User: A tyrosine on one strand of the target is touched by several residues of a nanobody's CDR3 loop. The target is coenzyme PQQ synthesis protein D (PqqD) from Micromonosporaceae.

Target sequence: MSEQQTTHRVDRARVVWRQTGQEIVVLDTVGAVYYGLDRSGALLWELLVTGTPESELVARLVRDAPVDPAQARKDVHTFLTELRRHGLLEPV

Starting nanobody: QVQLVESGGGPVEAGGSLRLSCAASGRTSSISAMAWFRQAPGKEREFLSVLLWSGEVLSIADSVKGRFTMSRDPAKITVYLQMNGLKPEDTAVYYCAAAKIPGLTNLLSAESFGDWGQGTQVTVSS

Predicted structure:
């Protein structure tokens, strides 16, 4: 029983996506824009589809795209910020 | 740093065809996407087509759909633009661009591409 973190989730009413190689292509059906996600972004996206706290995103980067924890926290923060700026996540 | 060199431009009669090439050299292992843009005199750079290196052509602009085809040489870091049914309106400098895709990248925006070739002139006469 601990303090709950915000759950971040892809706005499935707005976007569609598909895997291509180790990358994901996202179509924003409202903005009519294609976004590319690299290998690390694709790993995080898979968690965001079902909904995930930021700490799980950081843990995934540390595990699977070995970066130190401080850099992983910065990278996840930047990634989430960009996704929200473009309207690709559900409102919190 | 990636160096991009376009070739294959030149004069062509309306209705004709050209094939542009773009060869990449230098730190090419960082390239995840390559694209073609063009810029006509007095206009902004126009997106034409983009591919992800791990996949096939992702998108092509409506203005050239059915006439232009982007492709790549899987053995090299080289992309092509096959241009058929050329019109005087296609007269422009054609640019090749490359990017690494760090996190989230808008694949239709010129600002997402950090490496550019010098351009090759295509001139379509009526």
């Amino acid at each position: 029983m601990s303090e709950q973190q915000t759950t971040h989730r892809v706005d499935r009413a707005r976007v569609v996506w598909r895997q291509t190689g180790q990358e994901i292509v996202v179509l924003d059906t409202v903005g009519a824009v294609y976004y590319g996600l690299d290998r690390s972004g694709a790993l995080l996206w898979e968690l965001l589809v079902t909904g995930t706290p930021e700490s799980e995103l950081v843990a995934r980067l540390v595990r699977d795209a070995p970066v130190d924890p401080a850099q992983a926290r910065k990278d996840v923060h930047t990634f989430l910020t960009e996704l929200r700026r473009h309207g690709l996540l559900e409102p919190v | 740093q990636v160096q991009l060199v376009e070739s294959g431009g030149g004069p062509v009669e309306a209705g004709g065809s050209l094939r542009l090439s773009c060869a990449a050299s230098g730190r090419t292992s960082s390239i995840s996407a390559m694209a073609w843009f063009r810029q006509a005199p007095g206009k902004e750079r126009e997106f034409l087509s983009v591919l992800l290196w791990s996949g096939e052509v992702l998108s092509i602009a409506d203005s050239v759909k059915g006439r232009f085809t982007m492709s790549r040489d899987p053995a090299k870091i080289t992309v092509y633009l096959q241009m058929n049914g050329l019109k005087p309106e296609d007269t422009a400098v054609y640019y090749c661009a490359a990017a690494k895709i760090p996190g989230l990248t808008n694949l239709l925006s010129a600002e997402s591409f950090g490496d550019w070739g010098q351009g090759t002139q295509v001139t379509v006469s009526s």

How do they fit together?

Advisor: Numbering runs sequentially along each chain, not by an antibody scheme. Every structure and binding outcome here is computed, and nothing is measured. That tyrosine is the target's Tyr35. CDR3 runs along its strand, with binder Thr105 and Leu107 forming backbone hydrogen bonds to Gly36 and Tyr34, while binder Leu104 reaches a neighboring helix. CDR2 covers the target's Val25.

User: What does L52M do to the nanobody?

Advisor: Computed binding goes up sharply. In CDR2, Leu52 touches only the target's Val25, whereas the longer, flexible methionine also reaches Thr20 and Glu23, which may explain the gain. This variant becomes the parent, the design that further replacements build on and are compared with.

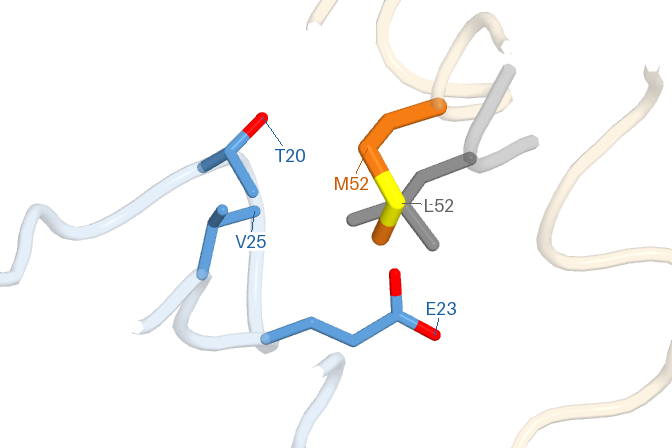
L52M beside target Thr20, Glu23 and Val25, with the old side chain gray, the new one orange and the target's residues blue. In every panel, a dashed line is a polar contact in that particular model; some don't hold up in repeat predictions, and the text doesn't count them.

User: What about G103M+N106V?

Advisor: It ranks far lower, with no reliable placement on the target. In the parent's CDR3, Gly103 hydrogen-bonds through its backbone to the target's Asp38, and Asn106 rests against Tyr35. Giving glycine a side chain could strain the loop, but either replacement may be responsible.

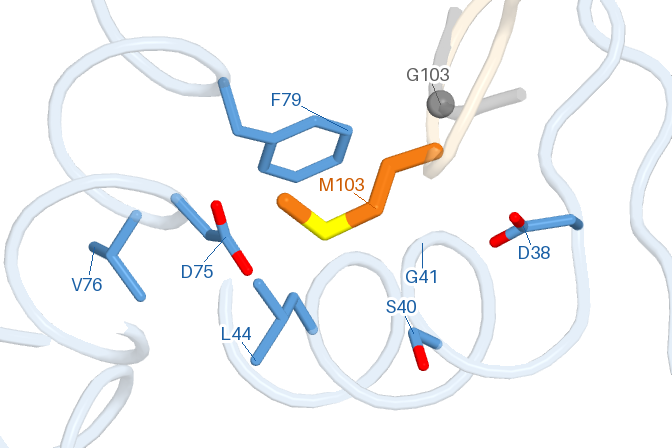
G103M with target Asp38, Ser40, Gly41 and Phe79.

User: And N106D+L108T?

Advisor: This pair is expected to hurt. Binder Asp106 still meets the target's Tyr35, and Thr108 adds Val33 to leucine's contact with Tyr34. Elsewhere, hydrogen bonds rearrange: binder Ser32 loses Glu23, and binder Glu56 loses its salt bridge to Arg18. Those losses may outweigh the new contacts.

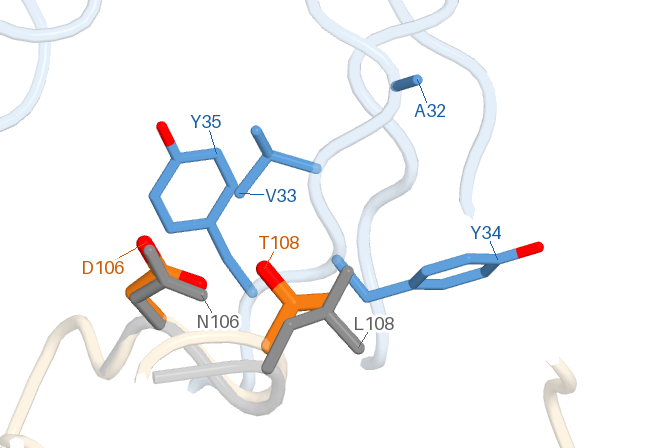
N106D+L108T with target Val33, Tyr34 and Tyr35.

User: How does N106S fare?

Advisor: It ranks much worse. Serine is polar like asparagine but shorter, and with this change next to the target's Tyr35, the predicted binding mode becomes uncertain. The contacts do not show why.

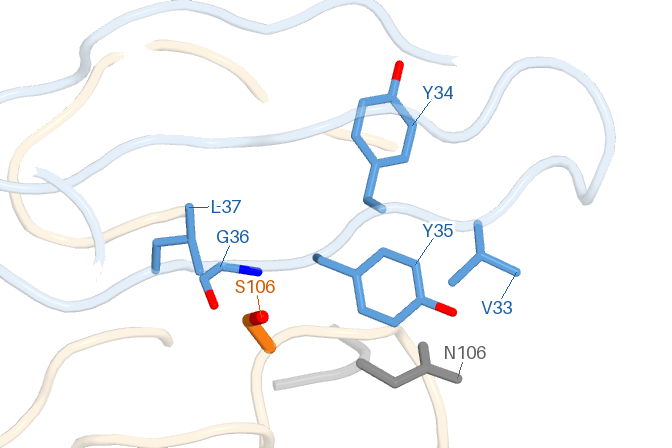
N106S laid onto the parent's pose, with target Tyr34, Tyr35 and Gly36.

User: What happens with T105Q?

Advisor: Computed binding drops steeply. Binder Gln105 keeps threonine's backbone hydrogen bond to the target's Gly36, so the contacts leave this unexplained. Threonine's branched side chain favors an extended backbone and may hold this stretch in shape better.

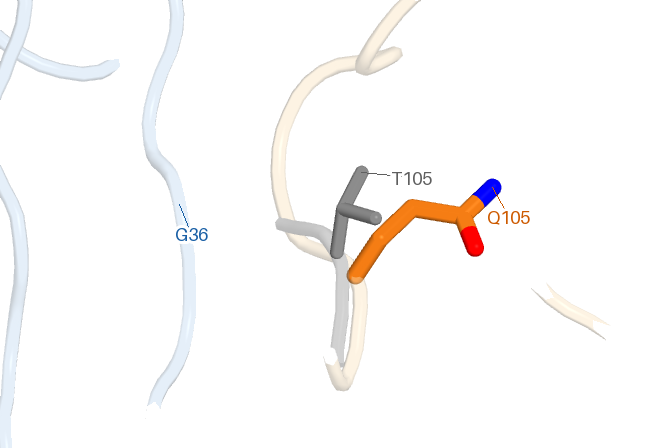
T105Q with target Gly36.

User: And N106M?

Advisor: It is expected to hurt badly. Methionine could in principle lie against the ring of the target's Tyr35, but with it in asparagine's place the nanobody finds no dependable position.

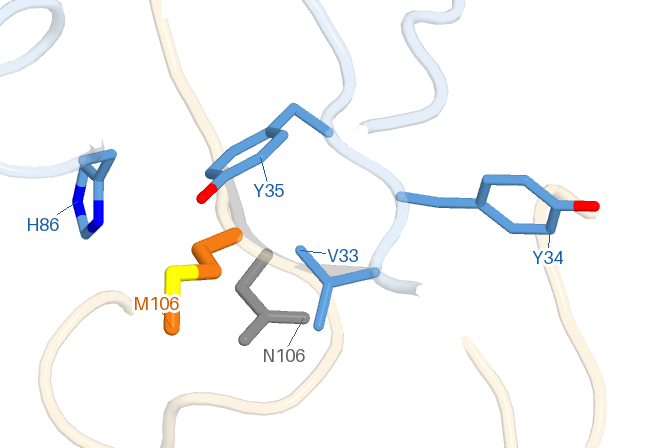
N106M with target Val33, Tyr34, Tyr35 and His86.

User: What comes of I101R+G103S+T105I+N106T?

Advisor: The variant ranks far lower, and the binder shifts. Arg101 gives up isoleucine's contacts with the target's Gly36 and Leu37, and Ser103 only grazes Asp38. Ile105 turns toward Tyr35, Leu37 and Phe79. The backbone bonds to Asp38 and Gly36 pass to binder Leu104 and Thr106, suggesting that the loop slips by one residue.

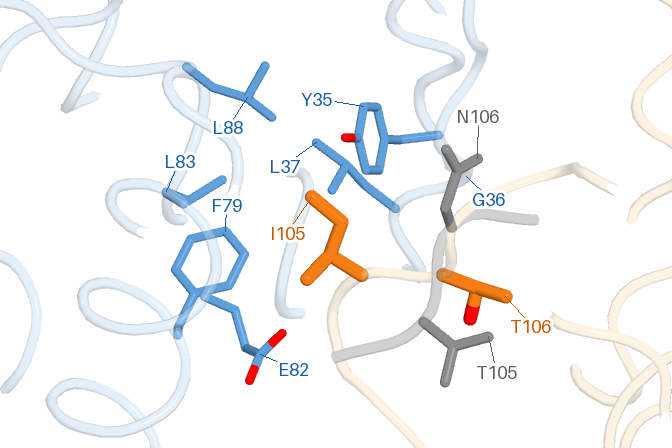
T105I and N106T, with the old binder laid onto the new pose, near target Tyr35, Gly36, Leu37 and Phe79.

User: How about E56V+L58F+L104N+L107E?

Advisor: Computed binding falls a long way, and no trustworthy pose emerges. Valine cannot form binder Glu56's salt bridge to Arg18, and phenylalanine adds bulk where Leu58 meets the target's Val25. Polar side chains replace Leu104, which nestles among Tyr35, Leu37, Leu83 and Leu88, and Leu107, which lies along the strand. Any of these could be costly.

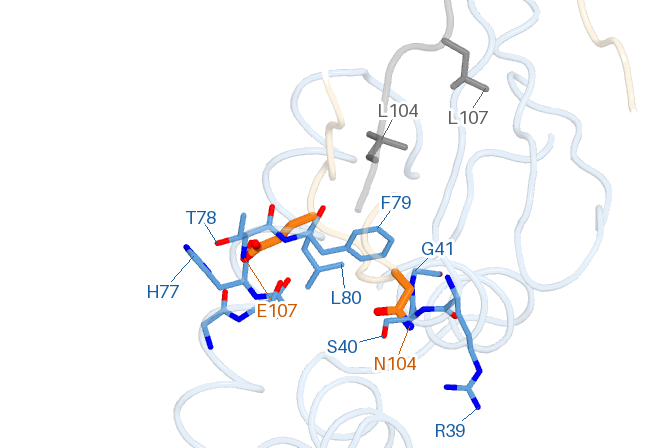
L104N and L107E laid onto the parent's pose, with target Arg39, Ser40, Asp75 and Phe79.

User: And L58T+I101M+G103T+N106E?

Advisor: It ranks far worse, with no convincing arrangement of the two proteins. The replacements disturb the parent's contacts with the target's Val25, Leu37, Asp38 and Tyr35 all at once, so the blame cannot be divided.

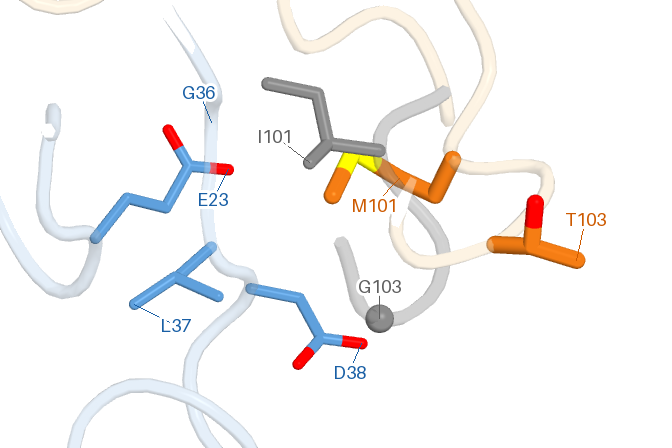
I101M and G103T laid onto the parent's pose, with target Glu23, Gly36, Leu37 and Asp38.

User: What does N106I do?

Advisor: Computed binding goes down heavily, and the docking is unresolved. As with methionine, a hydrophobic side chain facing the target's Tyr35 seems a poor substitute for asparagine in this parent.

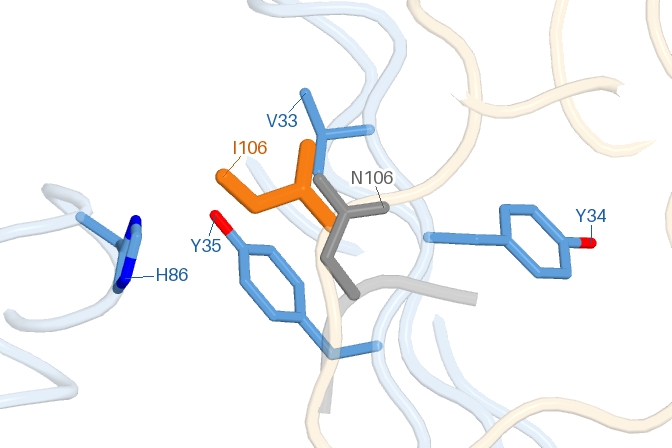
N106I with target Val33, Tyr34, Tyr35 and His86.

User: What about K100R+P102V+N106S+L108Q?

Advisor: It ranks far higher and becomes the parent. Binder Gln108 keeps leucine's contact with the target's Tyr34 and adds a hydrogen bond to its backbone, something leucine's side chain cannot do. Ser106 stays against Tyr35, and binder Ile101 gains contact with Asp38. Arg100 has no lasting target contact, and Val102, like the proline, just brushes Asp38.

The new hydrogen bond is a plausible contributor, though no variant isolates it. Since N106S alone ranks much worse, its effect apparently depends on the rest of the loop.

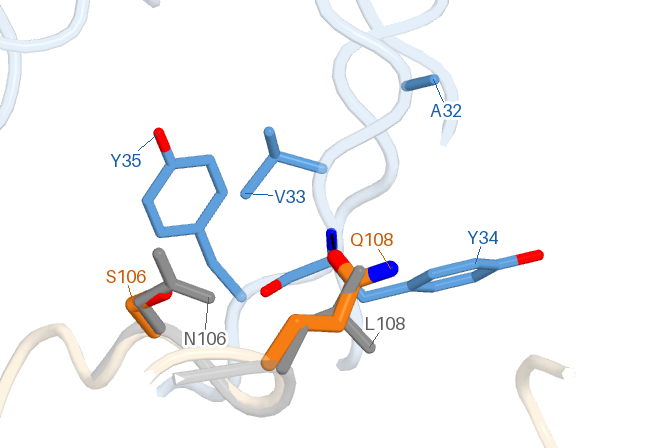
L108Q and N106S with target Val33, Tyr34 and Tyr35.

User: How does V102N+G103K+T105L+Q108I do?

Advisor: It is expected to hurt greatly. Binder Asn102 stays marginal, and Lys103 keeps a backbone bond to the target's Asp38. But Leu105 loses the bond to Gly36 and moves in among Tyr35, Leu37 and Glu82, apparently displacing Leu104 toward Ser40, Gly41 and Phe79. Ile108 bonds to Tyr34 through its backbone instead. Again, the loop seems to slip.

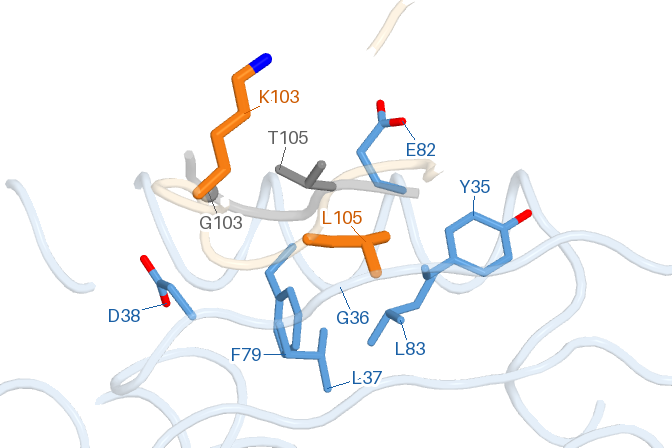
T105L and G103K, with the old binder laid onto the new pose, near target Tyr35, Leu37, Asp38 and Phe79.

User: And S59M+L107Y?

Advisor: This ranks much lower, and its placement is unreliable. Binder Ser59 and Leu107 both touch the target's Tyr34 in the parent, so enlarging both may crowd that ring.

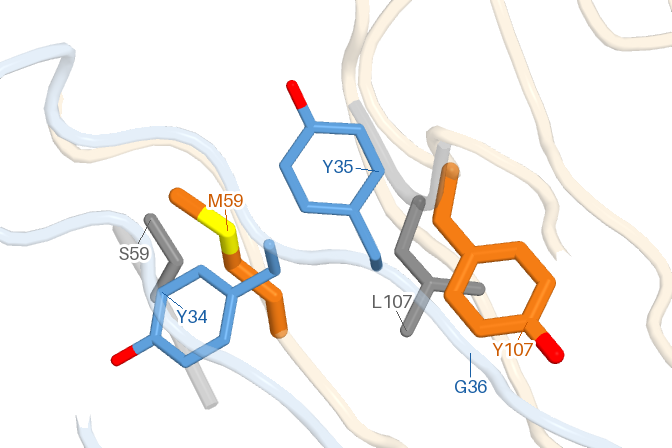
S59M+L107Y with target Tyr34, Tyr35 and Gly36.

User: What is the effect of M52L+W53R?

Advisor: Computed binding goes up, and this variant is the new parent. The restored Leu52 touches the target's Val25, as methionine does in the outgoing parent. Neither tryptophan nor arginine at 53 holds a contact with the target. Binder Ile101 gains Glu23, while Ser54 loses its hydrogen bond to Thr20. Arginine might suit the acidic Glu23 from a distance, but the contacts do not settle the cause.

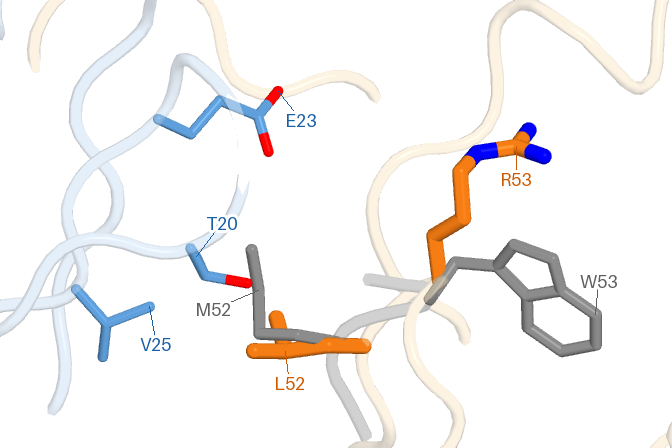
M52L+W53R with target Thr20, Glu23 and Val25.

User: What about V102I+L104M+S106Y+L107I?

Advisor: It ranks far worse. Binder Met104 loses leucine's contacts with the target's Glu82 and Leu88, and Ile107 keeps its backbone bond to Tyr34 but loses Tyr35. Tyr106 adds Val33, and Ile102 remains peripheral. The leucines' shapes may fit better, though neither replacement is tested alone.

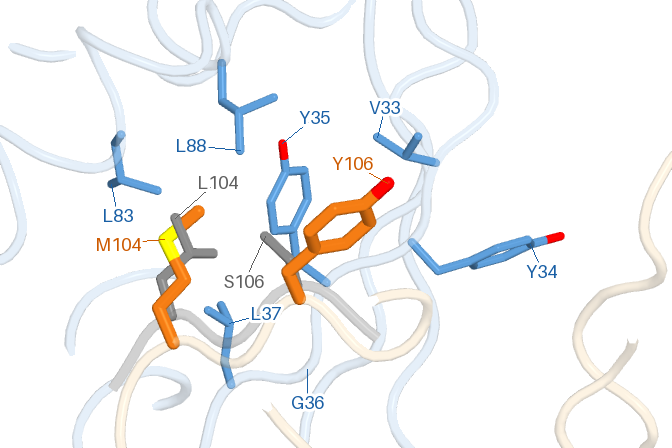
L104M and S106Y with target Val33, Tyr35, Leu37, Leu83 and Leu88.

User: And I101K?

Advisor: Computed binding declines sharply. Binder Ile101 sits against the target's Glu23, Gly36, Leu37 and Asp38. Lysine only skims the two acids, and binder Ser32 loses its hydrogen bond to Glu23. Despite the nearby negative charges, this spot seems to need a compact hydrophobic group.

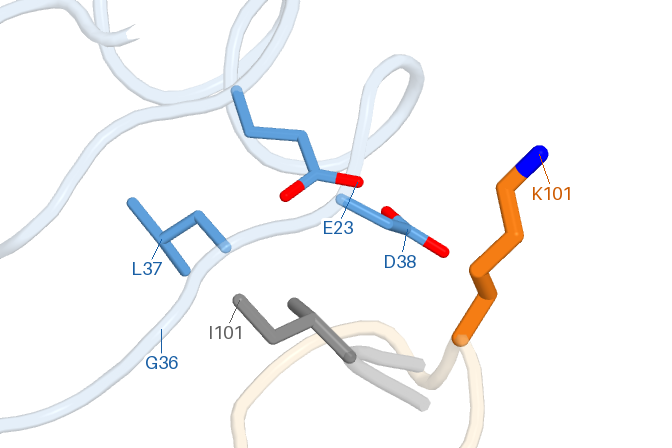
I101K with target Glu23, Gly36, Leu37 and Asp38.

User: Which design comes out on top?

Advisor: The one carrying W53R+K100R+P102V+N106S+L108Q relative to the start. It ranks far better than the starting nanobody, with a confidently predicted interface.

Final sequence: QVQLVESGGGPVEAGGSLRLSCAASGRTSSISAMAWFRQAPGKEREFLSVLLRSGEVLSIADSVKGRFTMSRDPAKITVYLQMNGLKPEDTAVYYCAAARIVGLTSLQSAESFGDWGQGTQVTVSS

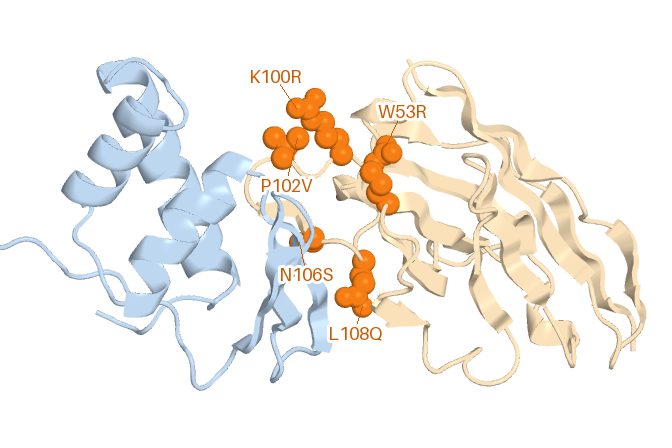
The whole final complex, with the target pale blue, the binder pale orange and side chains that differ from the start as orange spheres.

User: So what does this target want from a binder?

Advisor: The predictions favor a CDR3 that pairs with the target's strand, with backbone bonds from Gly103 to Asp38, Thr105 to Gly36 and Leu107 to Tyr34. They favor binder Leu104 in the largely hydrophobic pocket between strand and helix, a branched hydrophobic residue at 101, and glutamine at 108 reaching Tyr34's backbone. Position 106 prefers a small polar residue, the choice depending on its neighbors. Outside CDR3, the favored design has Leu52 and Leu58 over the target's Val25, Ser32 bonded to Glu23, and Glu56 paired with Arg18.

The predictions argue against lysine at 101, glutamine at 105 and hydrophobic residues at 106. From combined replacements only, they also discourage a side chain at 103, leucine or isoleucine at 105, and extra bulk around the target's Tyr34.